The target is a DUF1893 domain-containing protein from Bacteroidales.

Target sequence: MNKIIELLHTEQCSCVISKGEETRVFNQKGIADLYDLVCRCPHFLEGATVADKVVGKAVAALMIKGGIKQLHADVISLSALSLLQKHHLMTAFGTLVPHIKNRSGMDWCPLEKRCNKEESVEGIFALIQDFVKYNLPCTPKE

Starting binder sequence: SEKLSKEQQILLRAVIQQVGESKAAFDRIMSRMEPEVAEMYRKIADKYEGKSKKELEEILANQ

In silico complex, binder last:
């Protein structure tokens, strides 16, 4: 875990995924890369260790659906933490926030707001599918 | 007999994960909360500070 957290902070990336001897680094904002991994590579996330800069409810749902072993989040929202606890996913975090905010910091991240009332991973996944098809990726403020 | 809010239950579960390793778990997790989140937890922090992991798990089970 500590090695991929160091990589998360030393590379220009948003997410680092480690499984076995393989490590992948992701440098895109928003949820599209993780969503694509879950859809196209169902086995890649299973049993993986993940470090991510910003974890909202949608990212948490994808991590659960992917079957990851362990998660570190620099920033995590209450609803994301609740979902991870419900699914018994080992989670550590730097900062716990009420919700993920948009770029201005004045309102919710659009995807976080859309998922707010959805309590099931499969329901959240459906909302993510719609969001990716019709909307731009969410870019939370740090 | 006092019921915990949903947010307070989330925070207490996070503390239980930390308590298995040290008595300073409340201080560490409180330092990682934005002020709004910290306020949700502050009302129960004194009541549950110093309790064992087993005691905290029992409190959650009775919610």
């Amino acid at each position: 875990m500590n090695k991929i957290i160091e990589l998360l902070h030393t590379e220009q990336c948003s997410c680092v995924i480690s499984k076995g001897e393989e490590t992948r680094v992701f440098n895109q904002k928003g949820i599209a890369d993780l969503y694509d991994l879950v859809c196209r590579c169902p086995h890649f996330l299973e049993g993986a260790t993940v470090a991510d800069k910003v974890v909202g409810k949608a990212v948490a749902a994808l991590m659960i659906k992917g079957g990851i072993k362990q998660l570190h989040a620099d920033v995590i929202s209450l609803s994301a933490l609740s979902l991870l606890q419900k699914h018994h996913l080992m989670t550590a975090f730097g900062t716990l926030v009420p919700h993920i905010k948009n770029r201005s910091g004045m309102d919710w991240c659009p995807l976080e707001k859309r998922c707010n009332k959805e309590e099931s991973v499969e329901g959240i996944f459906a909302l993510i599918q719609d969001f990716v098809k019709y909307n731009l990726p969410c870019t939370p403020k740090e | 007999s006092e019921k915990l809010s949903k947010e307070q239950q989330i925070l207490l579960r996070a503390v239980i994960q930390q308590v298995g390793e040290s008595k300073a778990a409340f201080d560490r997790i409180m330092s990682r909360m934005e002020p709004e989140v910290a306020e949700m937890y502050r009302k129960i922090a004194d009541k549950y500070e110093g309790k064992s992991k087993k005691e905290l798990e029992e409190i959650l089970a009775n919610q």

All structures and outcomes here are computed rather than measured, so every statement about binding is a prediction drawn from a model of the interface.

The first mutant carries V37F in the binder's third helix, where valine sits against target residues L78, L96, V97 and P98. Predicted binding is weaker than for the starting design, which remains the current lead. The mutant cannot be placed reliably on the target, so its contacts are unknown, but a phenyl ring is probably too bulky for this nonpolar patch.

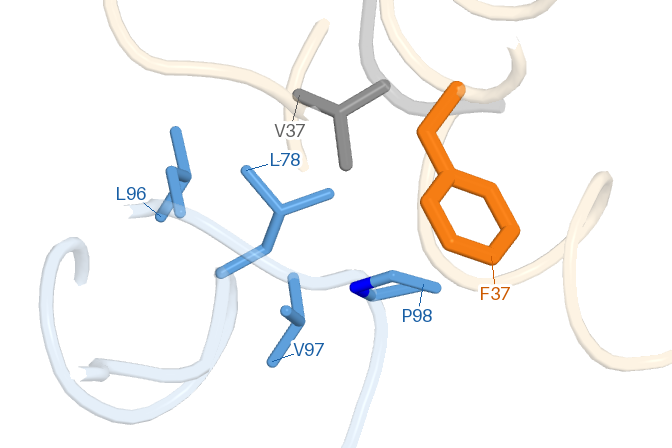
V37F beside target L78, L96, V97 and P98, with the old side chain in gray, the new one in orange and target residues in blue. These views use one predicted model apiece and draw its polar contacts as dashes; the description keeps to bonds found in a majority of the models.

M33V and E34L together alter the binder loop between the second and third helices. M33 only grazes target L96, while E34 makes a backbone-to-backbone hydrogen bond with L96 and rests on target V97 and P98. The pair is predicted to destabilize the complex and is dropped. No dependable binding geometry emerges. Changed side chains might disturb the loop's backbone pairing, though neither substitution can be singled out.

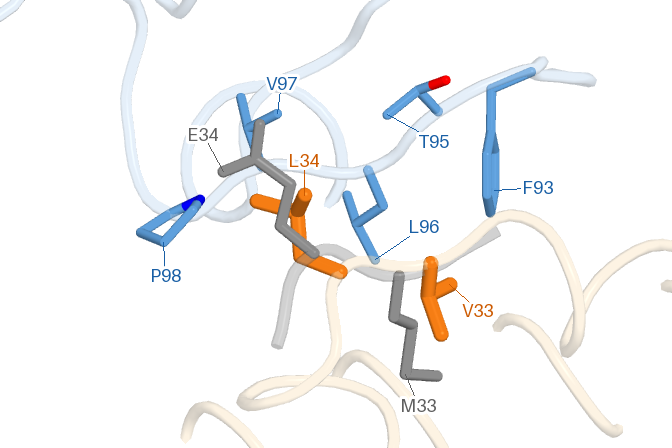
M33V and E34L near target F93, T95, L96, V97 and P98.

In the binder's first helix, K6P is paired with I10T. K6 brushes target E119, and I10 lies against target L81 and S82, with a backbone hydrogen bond to Q85. Predicted affinity is essentially unchanged, and the current lead stays. P6 has no persistent contact, while T10 keeps the isoleucine's partners and adds a hydrogen bond to target S82. The substitutions could both be neutral, or their effects could cancel.

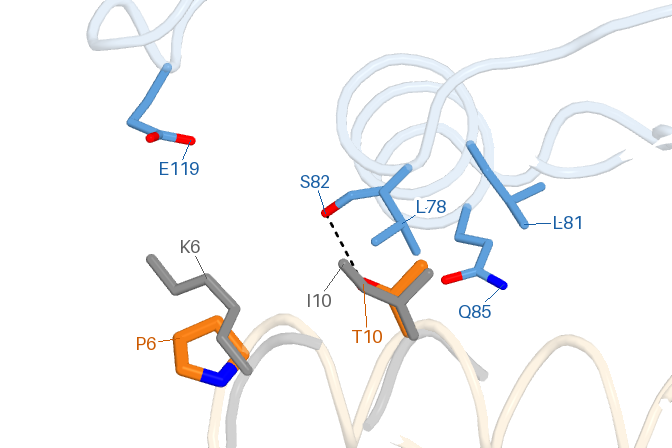
K6P and I10T with target L78, L81, S82, Q85 and E119.

The next mutant combines R32L and V37G. Binder R32, in the second helix, lies over target F93 and G94, hydrogen-bonds to the F93 backbone and pairs its own backbone with that of L96. V37 occupies the target's nonpolar patch around L78 and L96. The modelled interface deteriorates sharply, and neither change is kept. With no trustworthy structure for the mutant, the loss could come from removing the arginine's polar tip, the valine's packing, or both.

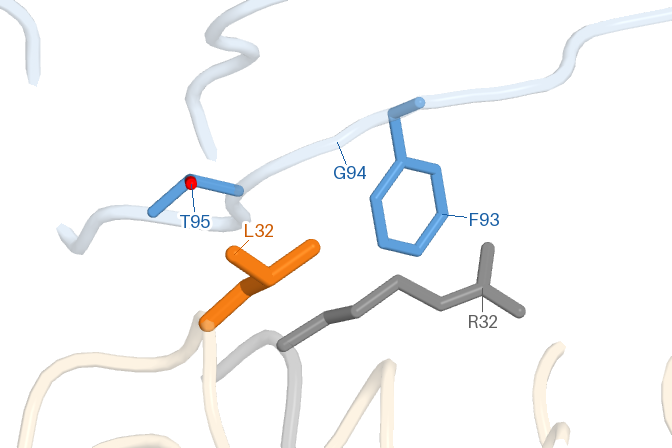
R32L, laid onto the earlier design's pose, beside target F93, G94 and T95.

L11W replaces a leucine in the binder's first helix that leans on target L78. This mutant is a poorer predicted binder, so leucine stays. Its position on the target is uncertain. Both side chains are hydrophobic, which suggests that the trouble is the size or shape of the indole.

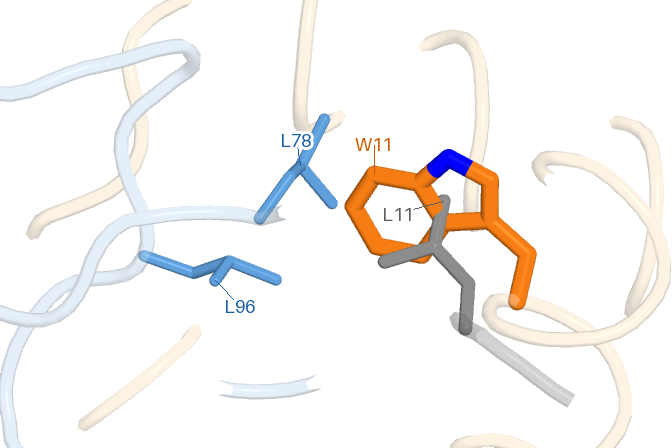
L11W, superimposed on the earlier design's pose, with target L78 and L96.

A14S and R32V come together. Binder A14 is at the edge of contact with target L81 and Q85, while R32 engages target F93, G94 and L96. Predicted binding is about the same, and the current lead is retained. S14 makes no lasting contact. V32 keeps the F93 packing and the L96 backbone bond but loses G94 and the hydrogen bond to F93. The binder also shifts: its E7 and I10 meet target L78, I10 leaves target L81 and Q85, and R13 stops packing against Q85. These gains and losses may roughly balance.

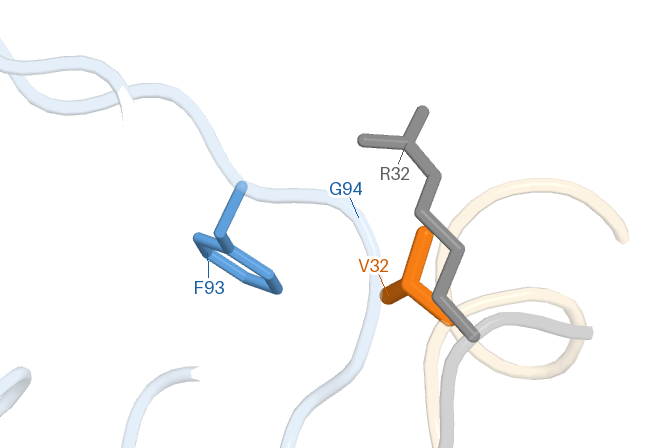
R32V next to target F93 and G94.

I10T is now made alone, replacing the binder isoleucine that touches target L81 and S82 and has a backbone hydrogen bond to Q85. Predicted affinity increases, and this mutant becomes the current lead. Threonine preserves those contacts and adds a hydrogen bond to S82, so either its hydroxyl or its smaller size may help. The result also implies that K6P offset this benefit earlier, perhaps because proline perturbs the helix.

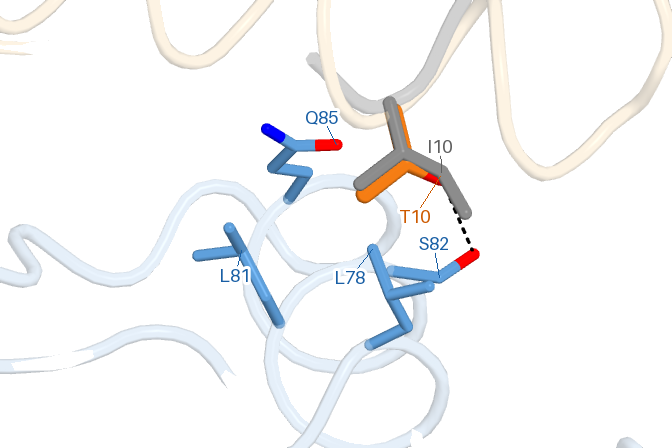
I10T among target L78, L81, S82 and Q85.

On this T10 background, Q18V changes a first-helix glutamine that skims target T91, A92 and F93, and M40Y changes a third-helix methionine resting on target L78. Predicted binding is much weaker, and both are discarded. The model settles on no reliable arrangement. A rigid tyrosine may fit badly where flexible methionine did, but its effect cannot be separated from that of Q18V.

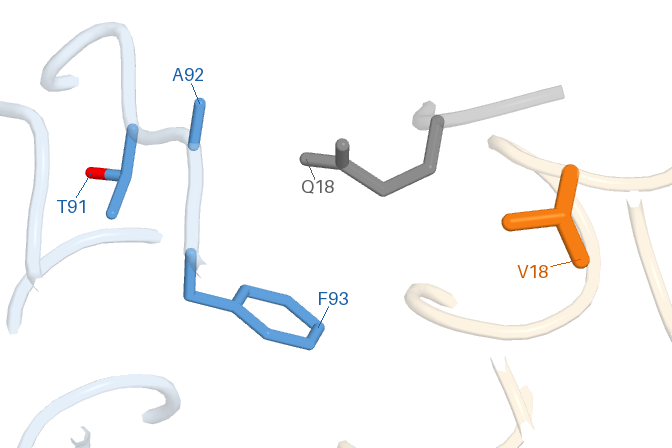
Q18V, laid onto the earlier design's pose, near target T91, A92 and F93.

E7D shortens a glutamate in the binder's first helix that only just reaches target L78, and F26K replaces a second-helix phenylalanine with no consistent target contact. The modelled interface improves greatly, and both join T10 in the current lead. D7 now packs against L78, while K26 still has no regular partner. Binder T10 loses its backbone bond to target Q85, and binder M40 its packing on L78. These contacts do not explain so large a gain, and neither substitution can take the credit alone.

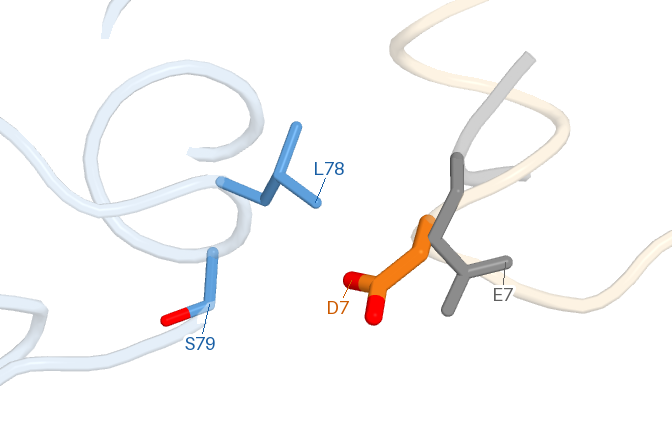
E7D beside target L78 and S79.

D7T and R13K both fall in the binder's first helix, where D7 contacts target L78 and R13 now both packs against and hydrogen-bonds to target Q85. Predicted affinity decreases, leaving the current lead in place. T7 still touches L78, but K13 hardly reaches Q85, and binder R32 no longer packs against target F93. Losing the Q85 interaction or the aspartate's charge could each contribute.

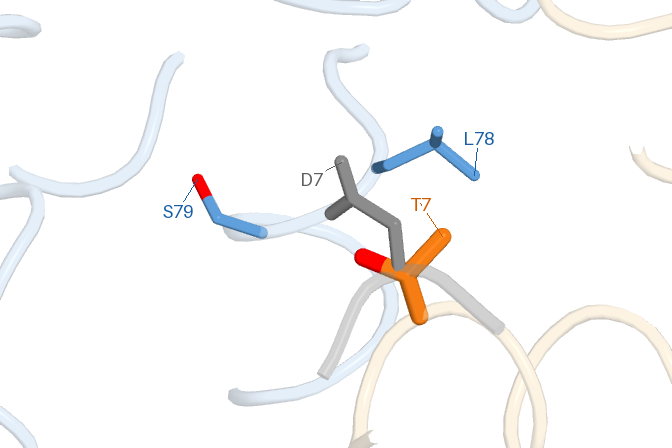
D7T with target L78 and S79.

M33K changes the binder's loop methionine, which in the current lead nestles against target L96. It is predicted to destabilize the complex severely and is not kept. Lysine makes only glancing contact with L96. Although binder M40 regains target L78, packing is lost between binder T10 and target S82 and between binder R32 and target F93. A charged group probably suits this hydrophobic spot poorly, with effects that spread across the interface.

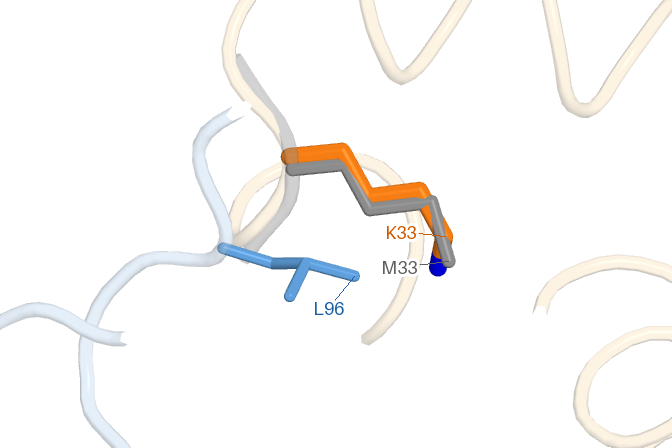
M33K next to target L96.

R32I replaces the binder arginine that, in the current lead, covers target F93 and G94 and pairs with L96 through its backbone. The result is a poorer predicted binder, so arginine remains. Isoleucine holds F93 and the backbone bond but loses G94. Elsewhere, binder M40 gains target L78 and binder T10 stops packing against target S82. The shorter, branched side chain seems to cover less of this surface.

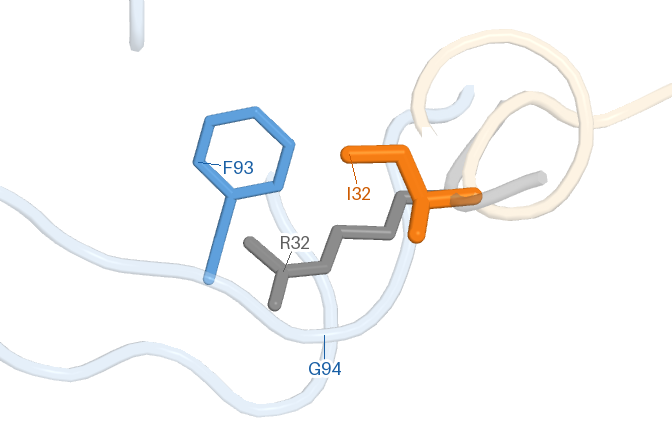
R32I beside target F93 and G94.

With D7L, leucine takes the place of the binder aspartate lying against target L78. Predicted binding is weaker, and D7 is retained. Leucine touches both L78 and S79 on the target, and binder K6 picks up target E119, while binder R13 loses its packing on target Q85. Added contact need not be favorable: the site may prefer a short acidic residue, a type that also tends to suit the start of a helix.

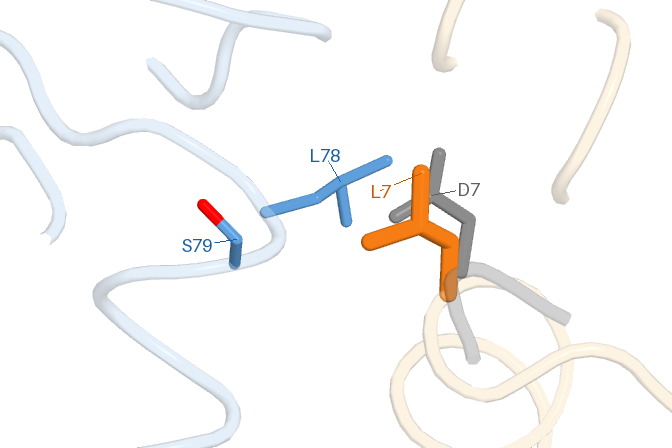
D7L near target L78 and S79.

V37G, this time alone, removes the binder side chain that meets target L78, L96, V97 and P98. Predicted affinity decreases steeply, and the current lead stands. No convincing docked structure results. Glycine would leave the patch unfilled and could loosen the helix. Taken with V37F, this points to a need for a nonpolar side chain of about valine's size, and V37G may be enough to account for the earlier result with R32L.

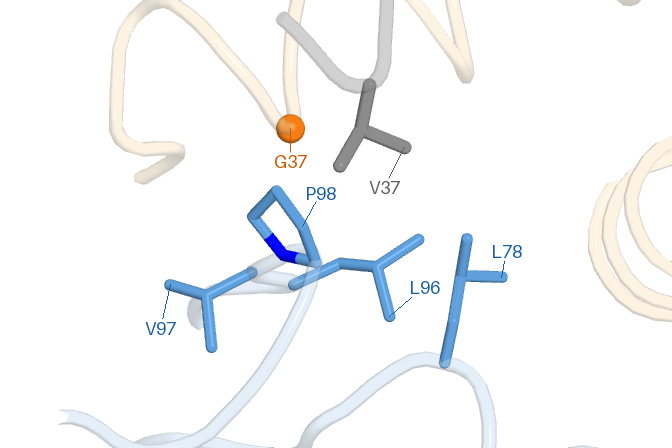
V37G with target L78, L96, V97 and P98.

M33R puts arginine in place of the binder methionine that contacts target L96. The modelled interface deteriorates badly, so methionine stays. Arginine scarcely meets L96, and binder T10, R13 and R32 lose their packing on target S82, Q85 and F93, respectively, although binder M40 recovers target L78. The resemblance to M33K supports the idea that this position tolerates positive charge poorly.

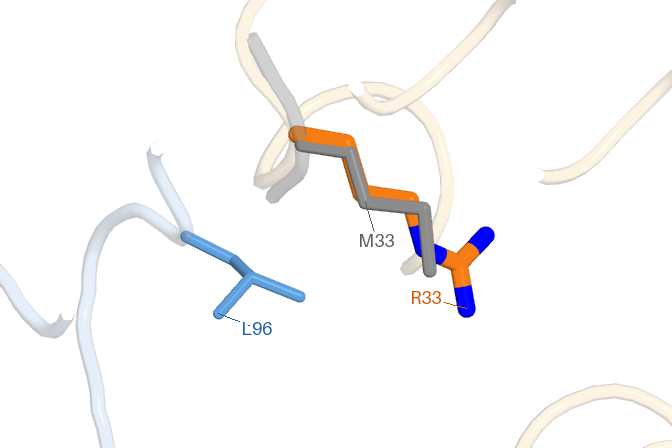
M33R beside target L96.

R32W brings tryptophan to the binder position that spans target F93 and G94 and bonds to the backbone of L96. The substitution is predicted to destabilize the complex and is set aside. Only the backbone hydrogen bond survives. The rigid indole apparently cannot lie along F93 and G94 as the flexible arginine does, despite having an aromatic neighbor available.

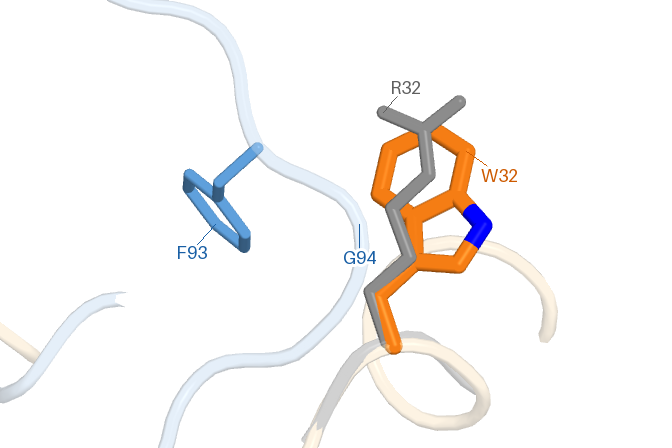
R32W near target F93 and G94.

R13N shortens the binder residue that packs against target Q85 and hydrogen-bonds to it. Predicted affinity holds about level, and the current lead keeps R13. Asparagine gives up the packing but still makes a hydrogen bond to Q85, suggesting that arginine's length and charge are dispensable here.

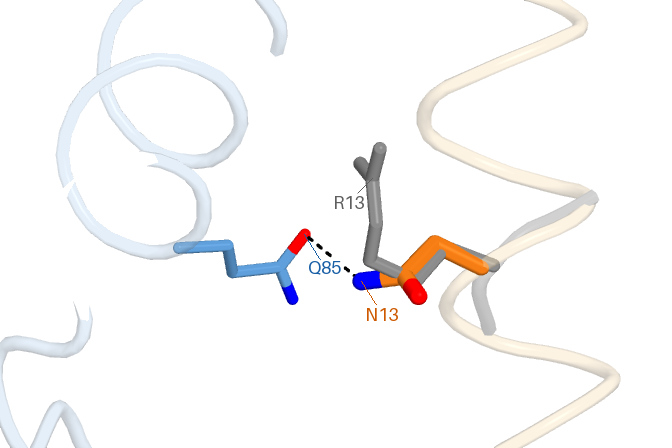
R13N next to target Q85.

T10V swaps a hydroxyl for a methyl group on the binder threonine that touches target L81 and S82 and hydrogen-bonds to S82. Predicted binding is stronger, making this mutant the current lead. Valine forfeits that hydrogen bond but packs against target L78 as well as L81 and S82. Binder R32 regains its hydrogen bond to the target F93 backbone, and binder M40 returns to L78. Since threonine improves on isoleucine and valine on threonine, a compact branched shape probably matters more than the hydroxyl.

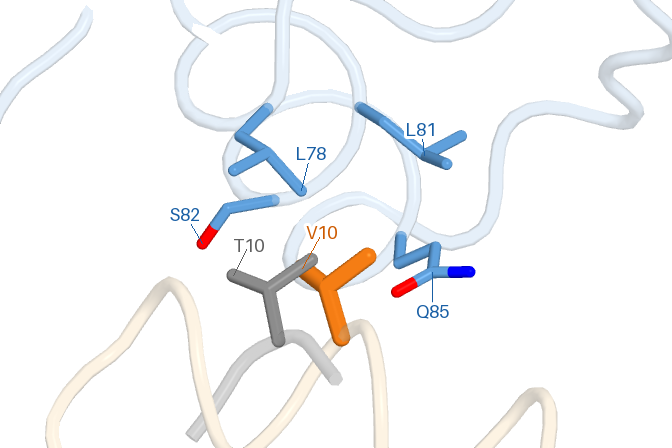
T10V among target L78, L81, S82 and Q85.

The best design overall carries E7D, I10V and F26K relative to the start. It is a far better predicted binder than the starting design, and its interface is modelled with confidence.

Final binder sequence: SEKLSKDQQVLLRAVIQQVGESKAAKDRIMSRMEPEVAEMYRKIADKYEGKSKKELEEILANQ

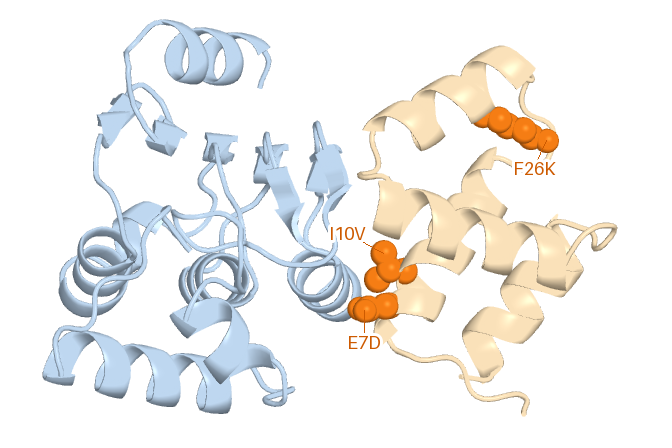
The whole final complex, with the target in pale blue, the binder in pale orange and side chains that differ from the start as orange spheres.

Against this target, the predictions favor modestly sized hydrophobic side chains gathered around target L78. Binder V10, L11, V37 and M40 all meet it, with V10 extending to target L81 and S82, and V37 to target L96, V97 and P98. Valine is the best residue tried at both 10 and 37. Aspartate is favored at binder position 7, with the caveat that its gain comes together with K26, which makes no steady contact with the target.

Alongside this cluster, binder R32 and E34 pair their backbones with target L96, and binder E34 and E36 rest on target P98. The predictions favor the long, flexible arginine at 32, against target F93, although valine is tolerated together with A14S in a shifted pose. They also favor keeping the uncharged methionine at binder position 33, even though its contact with L96 varies between models. At binder position 13, either arginine or asparagine supplies a hydrogen bond to target Q85.

The changes most clearly disfavored in the binder are positive charge at 33 and glycine at 37, followed by large aromatic residues at 11, 32 or 37 and leucine at 7. The pair Q18V and M40Y is also strongly disfavored, though which of the two is responsible remains open.